User: The target is a response regulatory domain-containing protein from Pseudomonadota.

Target sequence: MAALPIVDPTGQLPERRGRPRLNARPDLRIVVIDDSATVCAALRKILQSIGLNVRIAGDAENGLAMVMADPPDLIFLDIVLPQMNGFSALRVLRRNALTRSIPVIMISGNEQATEQFFGSAIGADDFMKKPFSRLEVFERIERLLDEQHVPRRKTPMTMPAPLSST

Starting nanobody, numbered sequentially along the chain: QVQLVESGGGLVQAGGSLRLSCAASGRTFSILRMGWFRQAPGKERDIVAAIIVELPIRYYADSVKGRFTISRDNAKNTVYLQMNSLKPEDTAVYYCNARYDSRNNPRTIRSWGQGTQVTVSS

This is the structural model for those sequences.
């Protein structure tokens, strides 16, 4: 048996297990709101590698318009953005009926616990630090998946999940 | 619940203009967003432009910025898409879409129109 190791030129380790890398519903729609072209390119590459649909906005104003116009299944939201910052954008998302139910993972280059506390109080569902690995991105998404493999808000202190109505 | 009727499509030469209309009826007081999507043959349905009803927010896809303008007549619950400087790449079926709040569903509900064909010849 001749097996050649696959070296990832990005420095990410190759997947060596035979199971899916992320157990999410196919065709999930993701929006990334970050003014860093490098961060957006990295997230796009990671998410597209498993078939997810990614849209990118470089500022909060365009990102808010994008997600309200065509709501996604999940938002990655950078805290530091030009003009309107990520906390202000998150507050808008939580007040609007079009977007209040969409899970949000905040992205931070600042590792201060106070940012995580404030973001959670406003309604962030998780936090991800920069720099991030492929595995960390998948773990953050995996923790939000429901039984249909769709990301959901994880706020157990606010209300029990209602039964499905028909 | 919300019914949408599109009109204004047709055949036009490249560089020309068309104006699409979408009239909403039914429970129009609960509409949160109205927008236009398009689907070219063999492609997925993509958003073109949208108006957020209670915020001063309008969205345009990058491919149409500066050429298309979305507007709304609040009194008539009608949304318009003014399409200028049309290109062959704009050829598609254009669908009006509304998202509205529902008393029986914690998520917003979507309604689609039946679509109107826009064909741009070179």
């Amino acid at each position: 048996m001749a097996a050649l190791p696959i070296v990832d030129p990005t420095g990410q380790l190759p997947e060596r297990r035979g199971r899916p890398r992320l157990n999410a519903r196919p065709d999930l729609r993701i929006v990334v709101i970050d003014d860093s072209a490098t961060v957006c390119a990295a997230l796009r590459k990671i998410l597209q590698s498993i078939g997810l649909n990614v849209r990118i906005a470089g500022d909060a104003e365009n990102g808010l318009a994008m997600v309200m116009a065509d709501p996604p299944d999940l938002i990655f939201l950078d805290i530091v953005l030009p003009q309107m910052n990520g906390f202000s954008a998150l507050r808008v998302l939580r007040r609007n009926a079009l977007t209040r139910s969409i899970p949000v993972i905040m992205i931070s280059g600042n590792e201060q616990a106070t940012e995580q506390f404030f973001g959670s109080a406003i309604g962030a569902d998780d936090f991800m630090k920069k720099p991030f690995s492929r595995l960390e991105v998948f773990e953050r998404i995996e923790r939000l998946l429901d039984e249909q493999h769709v990301p959901r808000r994880k706020t157990p202190m606010t209300m029990p999940a209602p039964l499905s109505s028909t | 619940q919300v019914q949408l009727v599109e009109s204004g499509g047709g055949l036009v030469q490249a560089g020309g203009s068309l104006r699409l209309s979408c009239a909403a009826s039914g429970r129009t007081f609960s509409i949160l967003r109205m927008g236009w999507f398009r689907q070219a043959p063999g492609k997925e349905r993509d958003i073109v432009a949208a108006i957020i009803v209670e915020l001063p927010i309008r969205y345009y896809a990058d491919s149409v910025k500066g050429r298309f303008t979305i507007s709304r007549d609040n009194a008539k619950n009608t949304v318009y898409l003014q399409m200028n400087s049309l290109k062959p790449e704009d050829t598609a079926v254009y669908y009006c879409n509304a998202r509205y709040d529902s008393r029986n569903n914690p998520r917003t509900i979507r309604s689609w129109g039946q679509g109107t064909q826009v064909t741009v010849s070179s």

Advisor: All structures and binding effects here are computed predictions; nothing is measured.

User: The first round is Arg99Lys + Asp101Lys, in the binder's CDR3. Arg99 rests against target Pro71 and Leu98, while Asp101 grazes Ala97. True or false: this variant and the starting design bind about equally?

Advisor: False; it is predicted to bind far worse, with no reliable pose. Lysine may cover that nonpolar patch less well than arginine's flat tip, but the charge reversal at 101 could also be responsible.

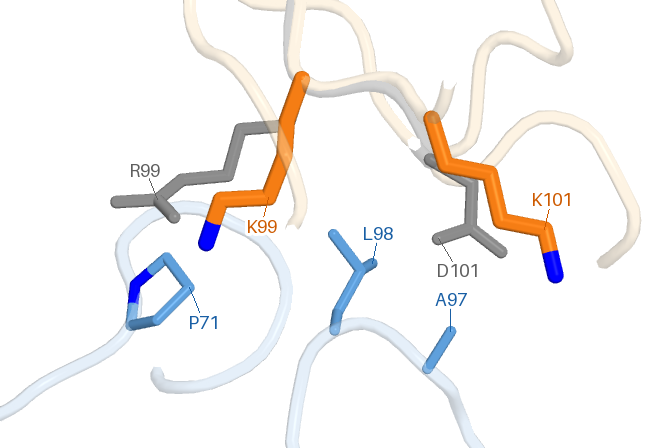
Arg99Lys + Asp101Lys on the earlier pose near Pro71, Ala97 and Leu98, with old side chains gray, new ones orange and target residues blue. Each close-up shows one of several predicted models, with close polar atoms joined by dashes; the discussion ignores those that don't recur across predictions.

User: Next is Asn104Thr + Arg107Ala, also in CDR3. Asn104 makes no lasting contact, and Arg107 lies near the like-charged target Arg152. Does this damage the interface?

Advisor: Yes, predicted binding suffers badly, and no convincing pose emerges. Removing a repulsion should help, so the contacts don't explain this.

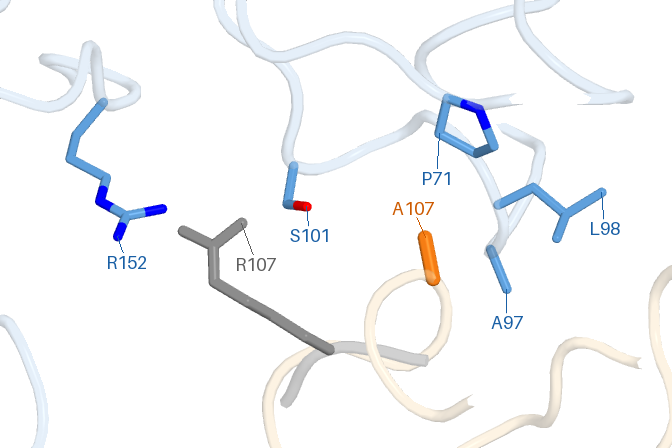
Arg107Ala on the earlier pose, with target Ala97, Leu98 and Arg152.

User: In Pro56Lys + Arg99Tyr, CDR2's Pro56 has no stable contact, while Arg99 meets target Pro71 and Leu98. How does this stack up against the running best?

Advisor: Ahead of it in the predictions, so both edits carry forward. Tyr99 keeps the same partners, and Lys56 stays clear of the target. Binder Arg110 gains a salt bridge to target Asp70, Arg107 leaves Arg152, and Ile52 loses Leu98. An aromatic ring plausibly suits the proline and leucine, though neither edit is tested alone.

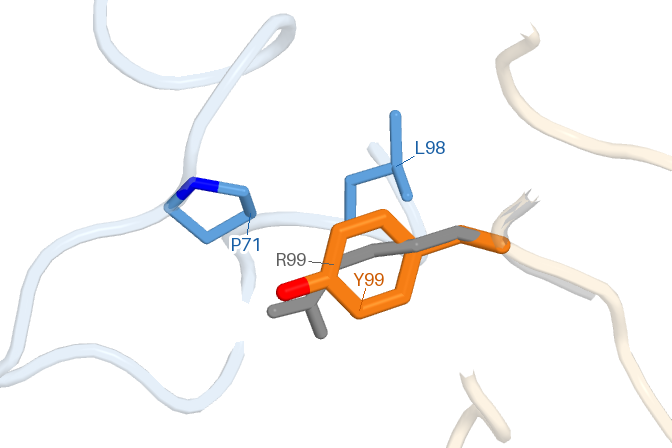
Arg99Tyr beside target Pro71 and Leu98.

User: Ile57Thr + Tyr59Asn alters CDR2, where Ile57 touches target Ala65 and Tyr59 lies across Ala65, Met66 and Ala69. Is it an upgrade?

Advisor: No, it's a large predicted downgrade, without a dependable pose. Smaller, polar side chains probably cover this hydrophobic helix face poorly.

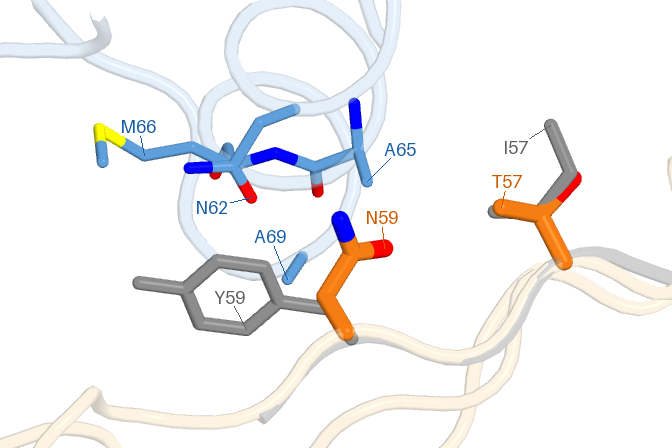
Ile57Thr + Tyr59Asn on the earlier pose, by target Ala65, Met66 and Ala69.

User: Now Arg33Tyr + Tyr99Leu. CDR1's Arg33 hydrogen-bonds to the backbone of target Ala69 and leans on Ala69 and Leu98; Tyr99 covers Pro71 and Leu98. Is this predicted to improve on the running best?

Advisor: No, it's a long step backward, and the model cannot place it confidently. A rigid ring at 33 may fit badly, or leucine may be a poor substitute at 99.

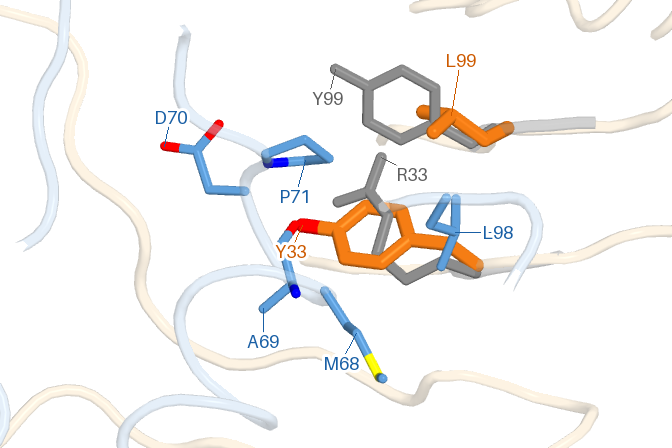
Arg33Tyr + Tyr99Leu on the earlier pose, near target Ala69, Pro71 and Leu98.

User: Arg33Tyr + Tyr99Phe replaces the same residues, which face target Ala69, Pro71 and Leu98. Which bin: stronger binder, weaker binder or no change?

Advisor: A much weaker predicted binder, again lacking a reliable pose. Keeping a ring at 99 brings no rescue, which casts suspicion on the shared Tyr33, although tyrosine's hydroxyl at 99 could matter too.

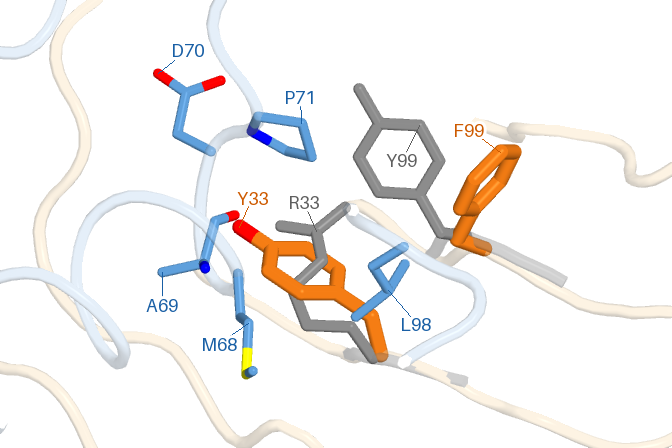
Arg33Tyr + Tyr99Phe on the earlier pose, near target Ala69, Pro71 and Leu98.

User: Ile57His + Arg110Tyr replaces the isoleucine on target Ala65 and the CDR3 arginine paired with Asp70. True or false: it binds about as well as the running best?

Advisor: False; predicted binding is far worse. His57 touches target Glu61 and Ala65, while Tyr110 gives up the salt bridge and only brushes Pro71 and Leu98. Binder Ile52, Glu54 and Leu55 gain Ala65, Asn96 and Leu64 respectively, but Leu32 and Arg33 lose Leu98, and Tyr99 loses Pro71. The binder seems to shift toward CDR2 at the expense of the Pro71 and Leu98 patch.

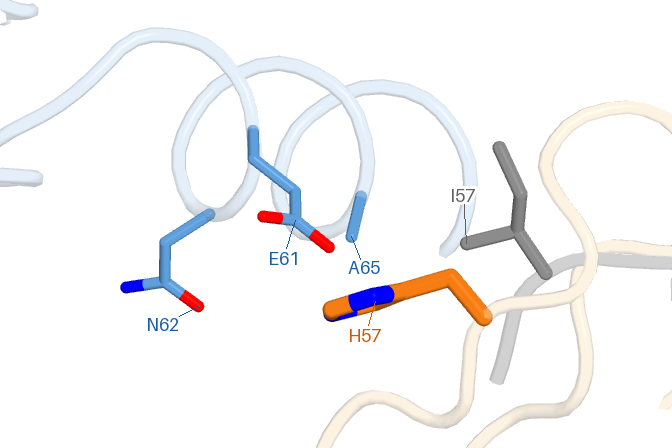
Ile57His beside target Glu61, Asn62 and Ala65.

User: In Lys56Gly + Thr108Val, Lys56 has no lasting contact, and CDR3's Thr108 skims target Ala97 and Leu98. Does this harm the interface?

Advisor: Yes, binding likely suffers greatly. Val108 settles against Ala97, Gly56 makes no steady contact, and binder Arg110 loses its salt bridge. Glycine might make CDR2 too flexible, but the edits aren't separated here.

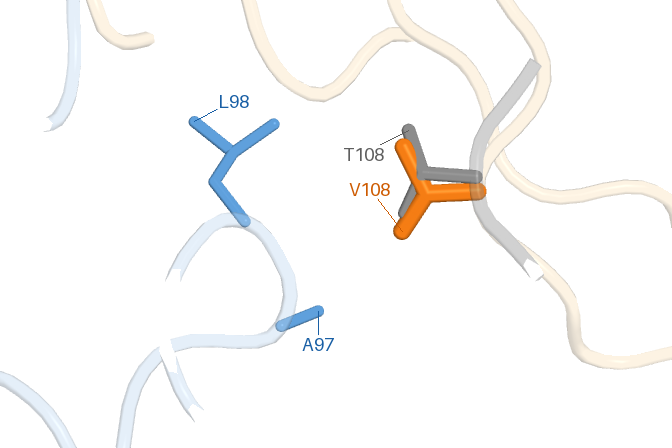
Thr108Val beside target Ala97 and Leu98.

User: Then comes Leu32Met + Ile57Leu. CDR1's Leu32 touches target Leu98, and Ile57 touches Ala65. How does it compare with the running best?

Advisor: Roughly level in the predictions, so it isn't kept. Met32 reaches target Ala97 as well as Leu98, Leu57 adds Glu61, and binder Leu55 gains Val92. Meanwhile Arg33 loses Leu98 and Arg110 loses Asp70. These conservative swaps seem to trade contacts evenly.

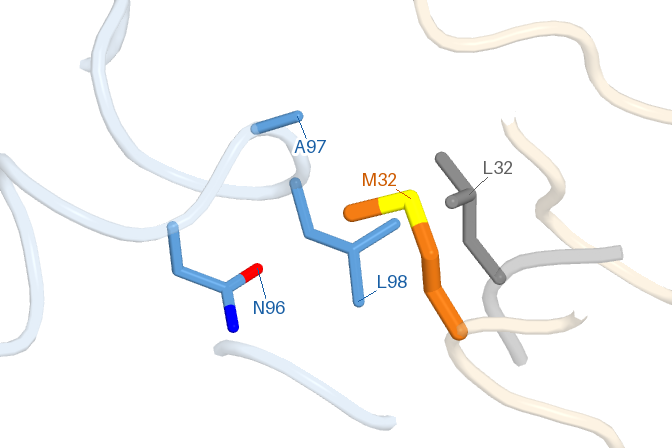
Leu32Met beside target Asn96, Ala97 and Leu98.

User: Asp101Asn + Thr108Val changes CDR3 residues that lightly touch target Ala97 and, for Thr108, Leu98. Is it an upgrade?

Advisor: Yes, a predicted upgrade, and it becomes the running best. Val108 presses on Ala97, where a methyl plausibly suits better than a hydroxyl, and Asn101 has no stable contact. Arg110's salt bridge disappears, so it looks dispensable. Both that loss and Val108 also occur with Lys56Gly, suggesting that the glycine hurts, that neutralizing 101 helps, or both.

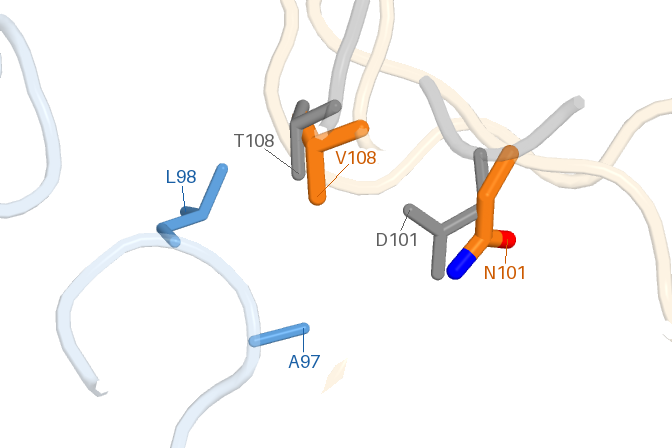
Asp101Asn + Thr108Val near target Ala97 and Leu98.

User: In Arg33Thr + Ile57Leu, Arg33 bonds to the backbone of target Ala69 and touches Ala69 and Leu98, while Ile57 sits on Ala65. Is this a predicted improvement?

Advisor: Yes, and both edits are kept. Thr33 hydrogen-bonds to the backbone of target Met68, and Leu57 stays on Ala65. Binder Ile52 gains Ala65, Leu55 gains Val92, and Glu54 hydrogen-bonds to Asn96, though Leu32 loses Leu98. The shorter threonine may let CDR2 sit closer. Leu57 brought no gain alongside Met32, which points toward Thr33 without proving it.

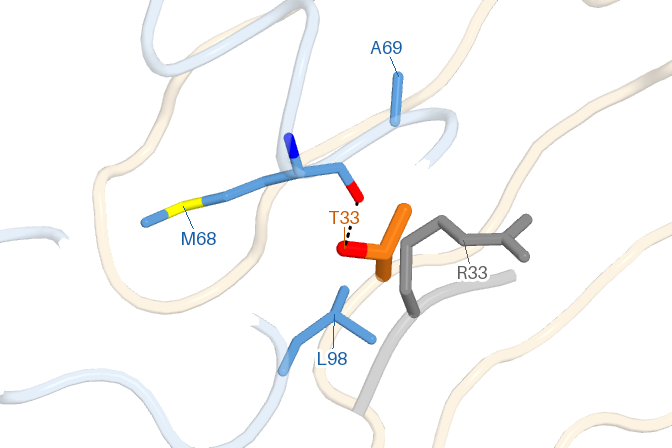
Arg33Thr beside target Met68, Ala69 and Leu98.

User: Ile52Leu + Leu57Phe is next, in CDR2. Ile52 contacts target Ala65 and Met68, and Leu57 contacts Ala65. Stronger, weaker or no change?

Advisor: Much weaker, by prediction, with no trustworthy pose. Both replacements are hydrophobic, so shape is the likelier problem: a bulky ring or altered branching may crowd the helix.

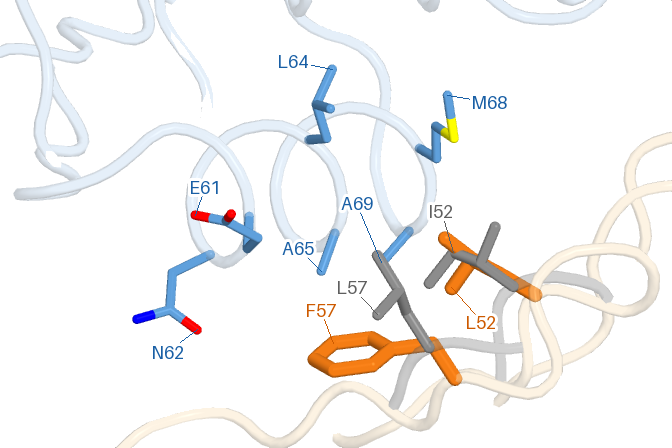
Ile52Leu + Leu57Phe near target Ala65, Met68 and Ala69.

User: Thr33Ile + Leu55Phe replaces the threonine bonded to target Met68's backbone and the CDR2 leucine against Met68 and Val92. True or false: it binds about as well as the running best?

Advisor: False; it is expected to bind far worse, and its placement is uncertain. Isoleucine cannot make the side-chain hydrogen bond, and phenylalanine may be too big for leucine's spot.

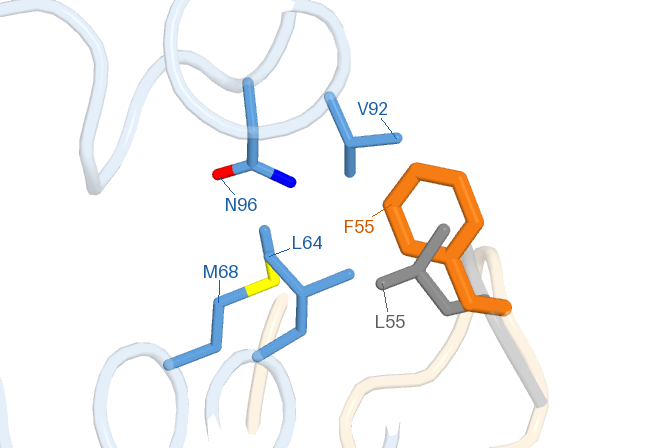
Leu55Phe on the earlier pose, by target Leu64, Met68, Val92 and Asn96.

User: In Thr33Ser + Glu54Asn, Thr33 bonds to target Met68's backbone and CDR2's Glu54 to Asn96. Does this damage the interface?

Advisor: Yes, predicted binding suffers severely, with no clear pose. Serine keeps the hydroxyl but lacks the methyl that may orient it, while the shorter asparagine might not reach Asn96. Either could be responsible.

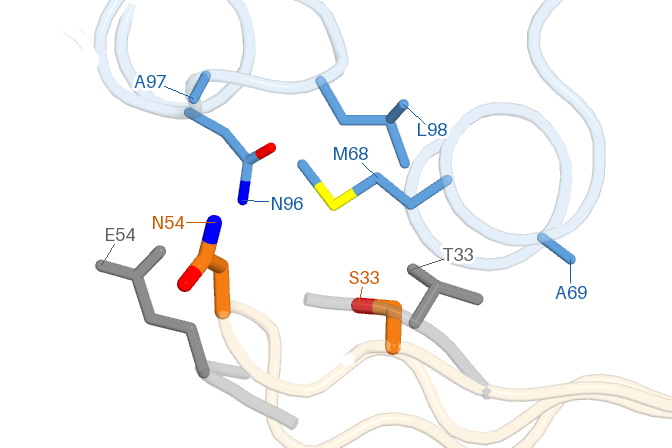
Thr33Ser + Glu54Asn on the earlier pose, near target Met68 and Asn96.

User: For Tyr59Val + Val108Met, Tyr59 spans target Ala65, Met66 and Ala69, and Val108 now touches Ala97 and Leu98. How does it stack up?

Advisor: Far behind in the predictions, without a reliable pose. Valine, like asparagine earlier, is probably too small to replace the ring, although the longer Met108 may also clash.

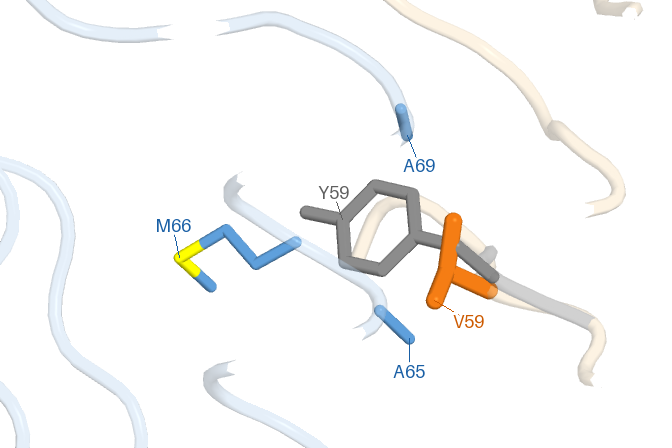
Tyr59Val on the earlier pose, by target Ala65, Met66 and Ala69.

User: Which design is best overall?

Advisor: The one carrying Arg33Thr + Pro56Lys + Ile57Leu + Arg99Tyr + Asp101Asn + Thr108Val. It is predicted to bind far better than the start, with a confidently modelled interface.

Final sequence: QVQLVESGGGLVQAGGSLRLSCAASGRTFSILTMGWFRQAPGKERDIVAAIIVELKLRYYADSVKGRFTISRDNAKNTVYLQMNSLKPEDTAVYYCNAYYNSRNNPRVIRSWGQGTQVTVSS

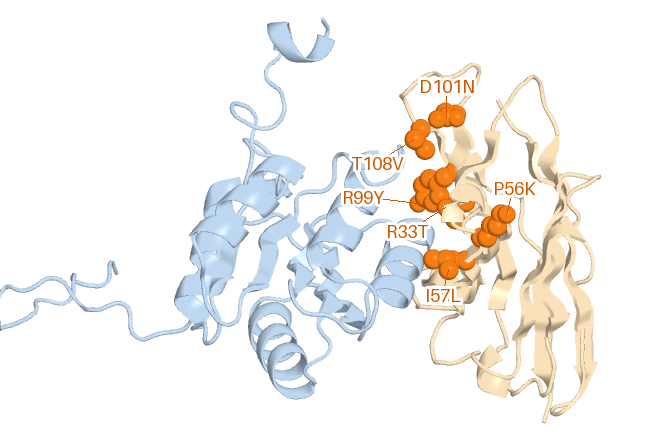
The final complex, with the target pale blue, the binder pale orange and side chains that differ from the start as orange spheres.

User: What does this target want from a binder?

Advisor: The predictions favor closely fitted, mostly nonpolar contacts. On the target helix from Ala65 to Ala69, that means aliphatic residues at binder positions 52, 55 and 57, with Leu55 also reaching Val92, and a broad ring at Tyr59. Framework Phe37 and Ile47, with CDR2's Ala50, cover target Ala69 and Asp70.

On the target's loops, they favor Tyr99 against Pro71 and Leu98, and a compact Val108 against Ala97 and Leu98. Hydrogen bonds come from a small Thr33 to Met68's backbone and from Glu54 to Asn96. A neutral Asn101 accompanies a gain, and a salt bridge to Asp70 appears optional.

They disfavor rings at 33, 55 or 57, polar residues at 57, smaller ones at 59, glycine at 56, and even modest changes to the Thr33 and Glu54 pair. Because every edit comes with a partner, these single-position preferences remain inferences.